Q: The target is a fibronectin type-III domain of mouse receptor-type tyrosine-protein phosphatase delta: PPQDISCTSPSSTSILVSWQPPPVEKQNGIITEYSLKYAAVDGEDFKPHEILGIPSDTTKYLLEQLEKWTEYRITVTAHTDVGPGPESLSVLIRTDED
The starting binder is an antibody Fv, numbered sequentially along each chain: VH: QVQLQQPGAELVKPGASVKLSCKASGYTFTDYKIHWVKQRPGRGLEWIGRIAVEADKTKYNEKFKSKATLTVDKPSSTAYMQLSSLTSEDSAVYYCARGEFGKLLAFAYWGQGTTVTVSS VL: QAVVTQESALTTSPGETVTLTCRSSTGDIDNWDSANWVQEKPDHLFTGLIGGGGNRSPGVPARFSGSLIGNKAALTITGAQTEDEAIYFCALRAGRQWVFGGGTKLTVL

Co-folded model of the target and the binder:
Amino acid sequence: PPQDISCTSPSSTSILVSWQPPPVEKQNGIITEYSLKYAAVDGEDFKPHEILGIPSDTTKYLLEQLEKWTEYRITVTAHTDVGPGPESLSVLIRTDED
Amino acid sequence: QVQLQQPGAELVKPGASVKLSCKASGYTFTDYKIHWVKQRPGRGLEWIGRIAVEADKTKYNEKFKSKATLTVDKPSSTAYMQLSSLTSEDSAVYYCARGEFGKLLAFAYWGQGTTVTVSS
Amino acid sequence: QAVVTQESALTTSPGETVTLTCRSSTGDIDNWDSANWVQEKPDHLFTGLIGGGGNRSPGVPARFSGSLIGNKAALTITGAQTEDEAIYFCALRAGRQWVFGGGTKLTVL
Repeated sequence: PPQDISCTSPSSTSILVSWQPPPVEKQNGIITEYSLKYAAVDGEDFKPHEILGIPSDTTKYLLEQLEKWTEYRITVTAHTDVGPGPESLSVLIRTDED
Repeated sequence: QVQLQQPGAELVKPGASVKLSCKASGYTFTDYKIHWVKQRPGRGLEWIGRIAVEADKTKYNEKFKSKATLTVDKPSSTAYMQLSSLTSEDSAVYYCARGEFGKLLAFAYWGQGTTVTVSS
Repeated sequence: QAVVTQESALTTSPGETVTLTCRSSTGDIDNWDSANWVQEKPDHLFTGLIGGGGNRSPGVPARFSGSLIGNKAALTITGAQTEDEAIYFCALRAGRQWVFGGGTKLTVL
């Protein structure tokens, strides 16, 4: 799984997610992309939102149009040509109020 | 110390309404959500709903939408649940509970519960 | 509507490891179902123990841990103590609502 997930809240409606690639010692394929899941912890959504197709040379992503003063749960997954790897540990962060 | 204080008992007549209180202390009341839970012997626990205190926004279990109304009074740090059109099925212990940030835990701190008895 | 199933009762002894399970009628439980574990002691004394992802509430002894085992959520008490005798409820997200299990009465003899 991706390592060292960290998050900051640059604005009350955004979260910047940063991570490190999984350890290279795994012997299976080259990372082809990343995906990211997120949801408000006590939100109305049935399933987490998913961002697909994050380029393999990218280890940061800005989540936008989020609710203010809201706790979000975020995970990151690396993909290879055989499919998605394990989900990262969850990171919890609350957006600021305005 | 986080505390949620509830009255111990309410005796009410069928058809009436009752408003249960949950007074919060030891934390910033508006920063958290308050959940309400019903307990009957042999029936376990049922989630009634929750109120996001700052936004004054509610979410209800569909089973309780027409039975319960959740409100807050921010100046007194008190959450309320009104139960309407009471029947014997409403006799139960009712709890308020607060979550905990960073733990994905909605039911971290609980009040002592209010026993509601609906008697003819 | 979702049904959350727990063992009705379990008996263990001080020092033993015991695992309580929690299953949903609507399917397998994953990290995003946010299983919560709550302890009820006599006189309606409720305490939240474990949140989703196995997050332990502050002040909860380290012998309590939460995990996923197969298609179920699990609460494990490693080295049970006599004061752990209680009823343990799990709560799962079922769509936009919370559903509690029936509770497991743990006896420690």
Where does it sit?

A: On a face of strands bearing Glu71, Arg73, Leu92 and Arg94, beside an acidic loop running from Val41 to Phe46. All structures and binding outcomes here are computed predictions, not measurements.

Q: Light-chain Trp32 lies against target Lys37, Tyr38, Pro48, Arg73 and Thr75 and hydrogen-bonds to Glu87; light-chain Arg93 bonds to the target's Val41 and Gly43 backbone. True or false: W32R/R93I binds less well than the starting design.

A: True, it is predicted to bind less well, and the start remains the working design. No reliable pose emerges. Losing a broad ring and a hydrogen-bond donor together could explain this.

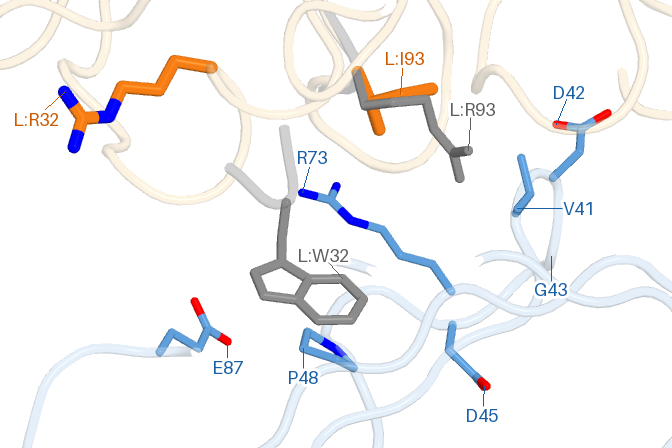
Light-chain W32R/R93I on the earlier pose near target Gly43, Arg73 and Glu87, with old side chains gray, new ones orange and target residues blue. In every panel, a dashed line is a polar contact in that particular model; the description keeps to bonds found in a majority of the models.

Q: Heavy-chain Phe101 rests on target Glu71 and Arg94, and the Gly102 backbone bonds to Glu71. Is F101W/G102A beneficial, detrimental or neutral?

A: Beneficial in the prediction, and it becomes the working design. Trp101 also reaches target Leu92 and Ile93, while Ala102 gives up the bond and grazes Leu92. Heavy-chain Asp31 and Lys33 gain salt bridges to target Arg94 and Glu71. The larger ring plausibly covers more nonpolar surface, though its effect isn't isolated.

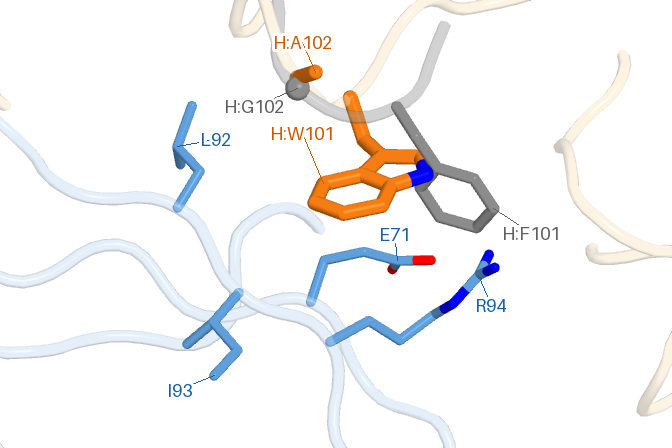
Heavy-chain F101W/G102A with target Glu71, Leu92, Ile93 and Arg94.

Q: Light-chain Asn31 hydrogen-bonds to target Arg73, and light-chain Gly95 brushes target Asp45. Does N31R/G95S lose or gain affinity?

A: It loses a great deal of predicted affinity and has no dependable pose. Placing an arginine beside the target's Arg73 may cause repulsion.

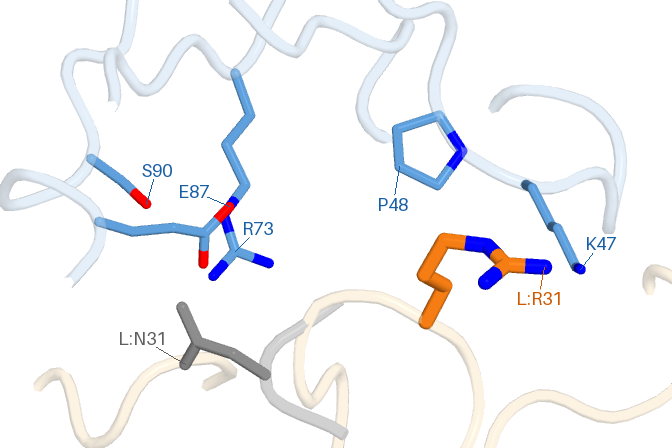
Light-chain N31R on the earlier pose near target Lys47, Arg73 and Glu87.

Q: Heavy-chain Trp101 covers target Glu71 and Leu92 through Arg94. Light-chain Ser34 grazes target Arg73, and Arg96 salt-bridges to target Glu44. Would heavy-chain W101L with light-chain S34T/R96L be a gain or a loss?

A: A predicted loss, with the pose uncertain. Leucine probably covers less than tryptophan, but the other mutations may contribute.

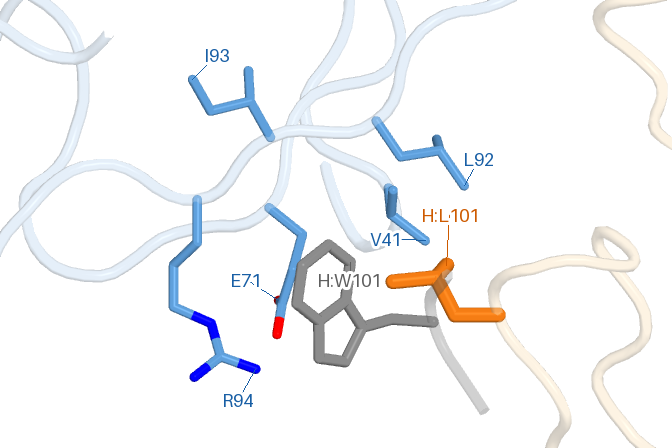
Heavy-chain W101L with target Glu71, Leu92, Ile93 and Arg94.

Q: Heavy-chain Asp31 makes a salt bridge and a backbone bond to target Arg94; light-chain Gly95 skims target Asp45. Does heavy-chain D31Q with light-chain G95T sacrifice binding strength?

A: No, predicted strength is about the same, and the working design stays. Gln31 keeps the backbone bond, adds a hydrogen bond to Arg94 and meets target Trp69, perhaps offsetting the lost salt bridge. Thr95 only grazes target Phe46.

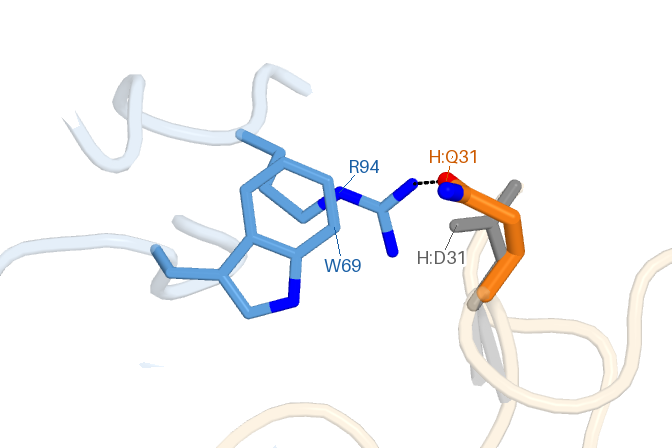
Heavy-chain D31Q with target Trp69 and Arg94.

Q: Heavy-chain Trp101 lies over the target's Leu92 patch, light-chain Arg93 bonds to the acidic loop's backbone, and Ala94 has no steady contact. True or false: heavy-chain W101F with light-chain R93L/A94V weakens binding.

A: True, predicted binding is weaker, and no pose is trustworthy. Phe101 permits a pose in the starting design, which casts suspicion on the light-chain pair, especially since leucine cannot replace arginine's side-chain bonds.

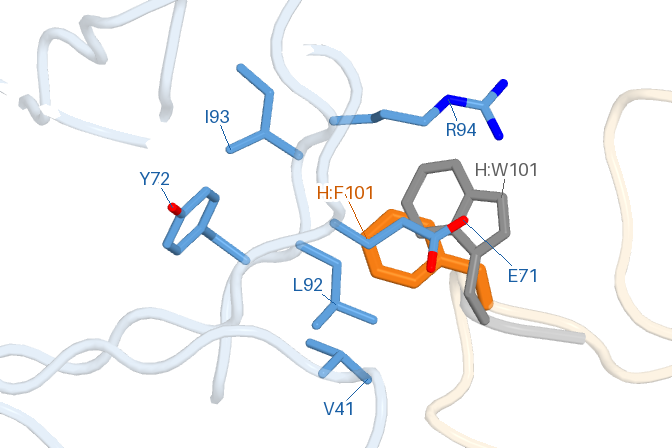
Heavy-chain W101F with target Glu71, Leu92, Ile93 and Arg94.

Q: Heavy-chain Lys33 touches target Asp42 and pairs with Glu71. Light-chain Trp32 spans target Lys37 to Ala39, Pro48, Arg73 and Thr75, bonding to Glu87. Which label fits heavy-chain K33R with light-chain W32Y: beneficial, detrimental or neutral?

A: Strongly detrimental in the prediction, without a credible pose. Both mutations look conservative, but tyrosine may not reproduce tryptophan's coverage and bonding geometry, and arginine is bulkier than lysine.

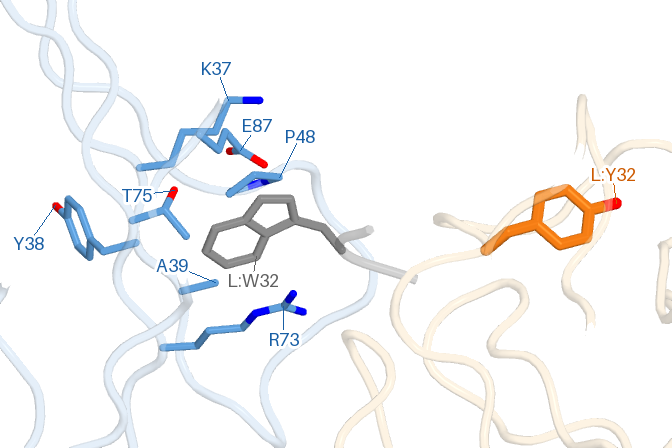
Light-chain W32Y on the earlier pose near target Lys37, Pro48, Arg73 and Glu87.

Q: Heavy-chain Ala102 grazes target Leu92, and light-chain Ala35 makes no lasting contact. Does heavy-chain A102L with light-chain A35L lose or gain affinity?

A: Predicted affinity falls sharply, and the pose is unresolved. The contacts don't explain it; added bulk might disturb the antibody's own packing.

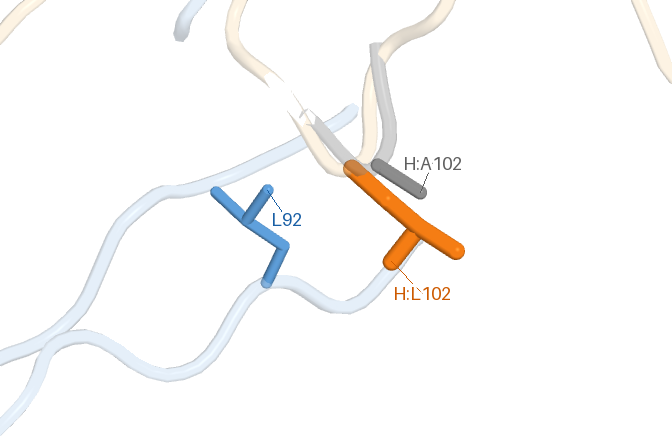
Heavy-chain A102L with target Leu92.

Q: Heavy-chain Leu104 sits against target Val41, Arg73 and Leu92. Light-chain Gly53 and Gly95 skim target Arg73 and Asp45, respectively. Is heavy-chain L104F with light-chain G53I/G95D a gain or a loss?

A: A computed loss. Phe104 keeps the same partners, while Ile53 and Asp95 find none. Heavy-chain Trp101 loses target Ile93, and light-chain Asn31 loses a bond to Arg73, so the extra bulk may nudge neighbors out of place.

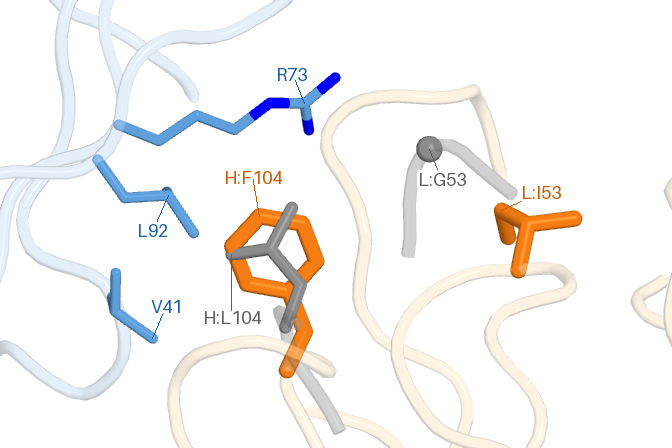
Heavy-chain L104F and light-chain G53I with target Val41, Arg73 and Leu92.

Q: Light-chain Ser34 and Gly95 lightly touch target Arg73 and Asp45, respectively, and Arg96 pairs with target Glu44. Does S34E/G95E/R96G sacrifice binding strength?

A: No, predicted strength improves, making this the working design. Glu34 salt-bridges to Arg73, Glu95 rests on target Phe46, and Gly96 brushes it. Heavy-chain Lys33, His35 and Arg50 gain hydrogen bonds to target Val41 and Asp42, while a few other bonds disappear. The new charge pair and rearranged loop contacts apparently outweigh the lost Glu44 bridge.

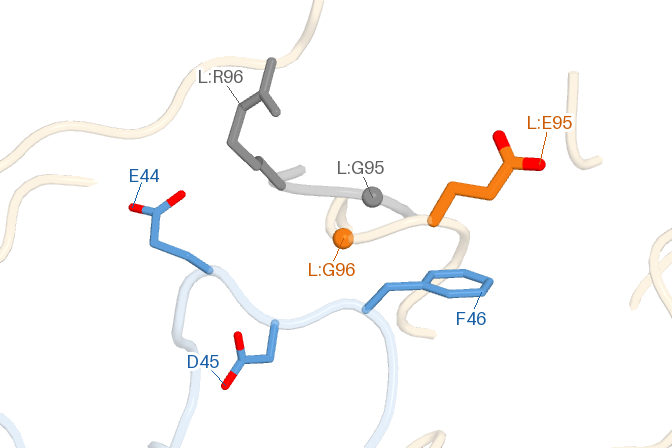
Light-chain G95E/R96G with target Glu44, Asp45 and Phe46.

Q: Heavy-chain Ala106 grazes target Asp42. Light-chain Arg93 now pairs with Asp42 and bonds to the Asp45 backbone, and Glu95 lies on target Phe46. True or false: heavy-chain A106S with light-chain R93S/E95W binds less well.

A: True, by prediction. Ser106 bonds to Asp42, but Ser93 and Trp95 hold nothing steadily. Light-chain Glu34 loses its packing on target Arg73 and sits near Asp42, so removing arginine may leave two acids uncompensated.

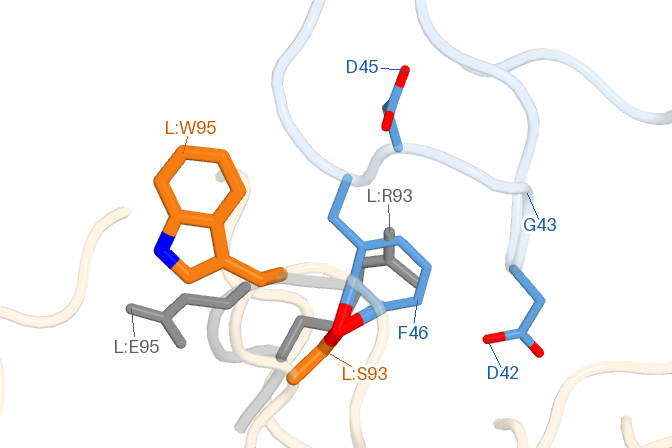
Light-chain R93S/E95W with target Asp42, Gly43, Asp45 and Phe46.

Q: Heavy-chain Thr30 brushes target Trp69, His35 bonds to target Asp42, and Lys103 skims target Leu92. Is T30F/H35R/K103L beneficial, detrimental or neutral?

A: Neutral in the prediction, so it isn't carried forward. Phe30 lies against Trp69, Arg35 salt-bridges to Asp42, and Leu103 still only skims Leu92. Heavy-chain Lys33 and Arg50 lose contacts with target Val41 and Asp42, which may cancel those gains.

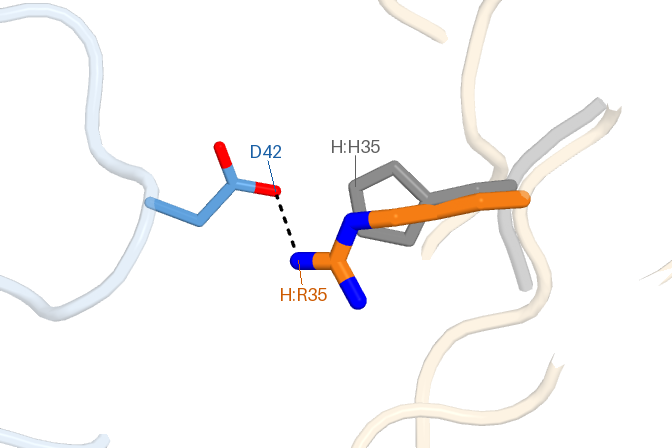
Heavy-chain H35R with target Asp42.

Q: Light-chain Glu34 pairs with target Arg73, and Glu95 rests on target Phe46. Does E34Y/E95D lose or gain affinity?

A: It loses predicted affinity. Tyr34 contacts target Val41 and Arg73 without a salt bridge, and the shorter Asp95 hardly reaches Phe46. Several heavy-chain bonds to the acidic loop also go. Packing seems a poor substitute for charge pairing here.

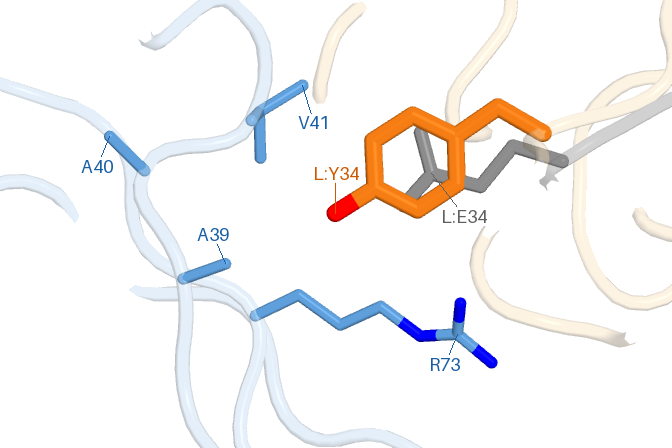
Light-chain E34Y with target Ala39, Val41 and Arg73.

Q: Light-chain Trp32 retains its broad patch around target Pro48 and its Glu87 bond, and Glu95 touches target Phe46. Would W32Y/E95V be a gain or a loss?

A: A large predicted loss, with no reliable pose. Both variants containing Tyr32 fare badly with different partner mutations, suggesting that tryptophan itself matters.

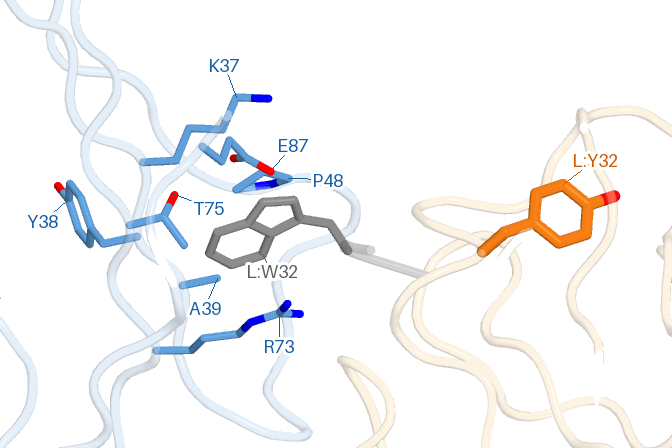
Light-chain W32Y on the earlier pose near target Tyr38, Pro48, Thr75 and Glu87.

Q: Heavy-chain Arg50 bonds to the target's Asp42 backbone and pairs with Glu44; Lys103 grazes target Leu92. Does R50H/K103Y sacrifice binding strength?

A: Yes, predicted strength drops. His50 only brushes Asp42 and Tyr103 has no steady partner, although light-chain Trp98 gains contact with Asp42. Histidine probably lacks the reach and charge this acidic loop favors.

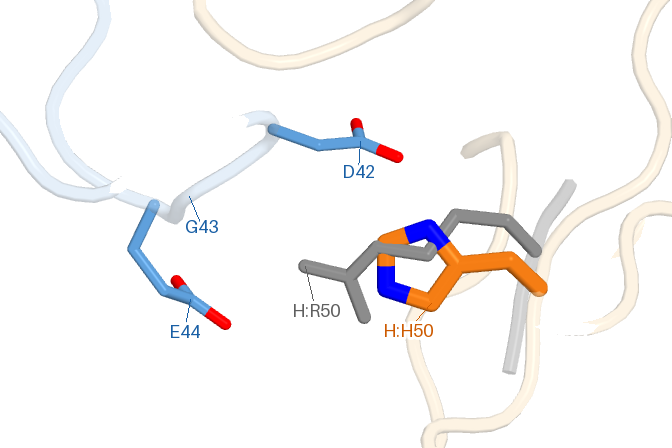
Heavy-chain R50H with target Asp42, Gly43 and Glu44.

Q: Heavy-chain Arg50 has those same bonds, and Ala106 skims target Asp42. True or false: R50L/A106V weakens binding.

A: True, modelled binding weakens. Leu50 leans on Asp42, and Val106 has no steady contact. Heavy-chain His35 and light-chain Arg93 lose their bonds to Asp42, suggesting that nonpolar groups unsettle this polar network.

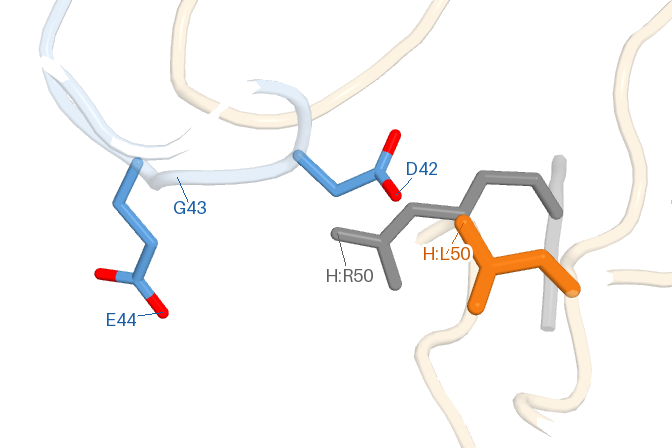
Heavy-chain R50L with target Asp42, Gly43 and Glu44.

Q: Heavy-chain Ala102 grazes target Leu92, and light-chain Gly53 now has no steady contact. Is heavy-chain A102L with light-chain G53E beneficial, detrimental or neutral?

A: Beneficial in the prediction, and it becomes the working design. Glu53 salt-bridges to target Arg73, lies against Leu89 and hydrogen-bonds to Ser90's backbone and side chain, while heavy-chain Arg50 loses its Glu44 bridge. Leu102 still only grazes Leu92, so the glutamate is the likelier contributor. Leu102 being tolerated here also points to light-chain A35L in the earlier loss, though the backgrounds differ.

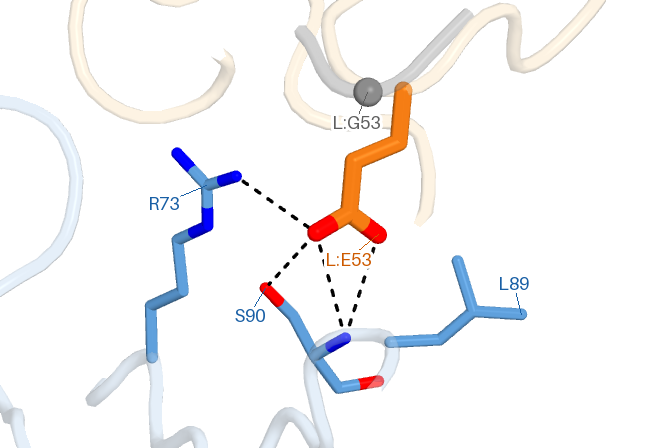
Light-chain G53E with target Arg73, Leu89 and Ser90.

Q: Which design is best overall?

A: That variant, carrying heavy-chain F101W/G102L and light-chain S34E/G53E/G95E/R96G. It is predicted to bind far better than the start, with moderate confidence in its interface.
Its sequence is: VH: QVQLQQPGAELVKPGASVKLSCKASGYTFTDYKIHWVKQRPGRGLEWIGRIAVEADKTKYNEKFKSKATLTVDKPSSTAYMQLSSLTSEDSAVYYCARGEWLKLLAFAYWGQGTTVTVSS VL: QAVVTQESALTTSPGETVTLTCRSSTGDIDNWDEANWVQEKPDHLFTGLIGGEGNRSPGVPARFSGSLIGNKAALTITGAQTEDEAIYFCALRAEGQWVFGGGTKLTVL

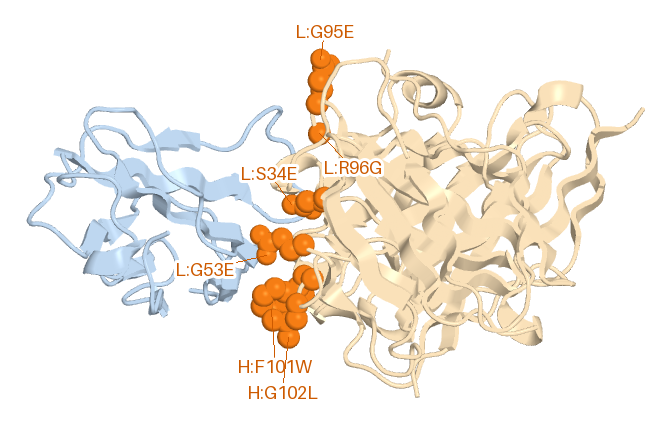
The final complex, with target pale blue, binder pale orange and side chains differing from the start as orange spheres.

Q: What does this target want from a binder?

A: The predictions favor two tryptophans: light-chain Trp32 on the patch around target Pro48, and heavy-chain Trp101 across target Glu71 and Leu92 to Arg94, with heavy-chain Leu104 nearby. They favor glutamates at light-chain 34 and 53 to meet target Arg73, and another at 95 reaching Phe46. The acidic loop, especially Asp42, suits basic and hydrogen-bonding partners: heavy-chain Lys33, His35 and Arg50, and light-chain Arg93.

They disfavor shrinking either tryptophan, adding positive charge beside Arg73, replacing heavy-chain Arg50 or light-chain Arg93, and enlarging light-chain Ala35. Every variant combines mutations, so these preferences remain inferences.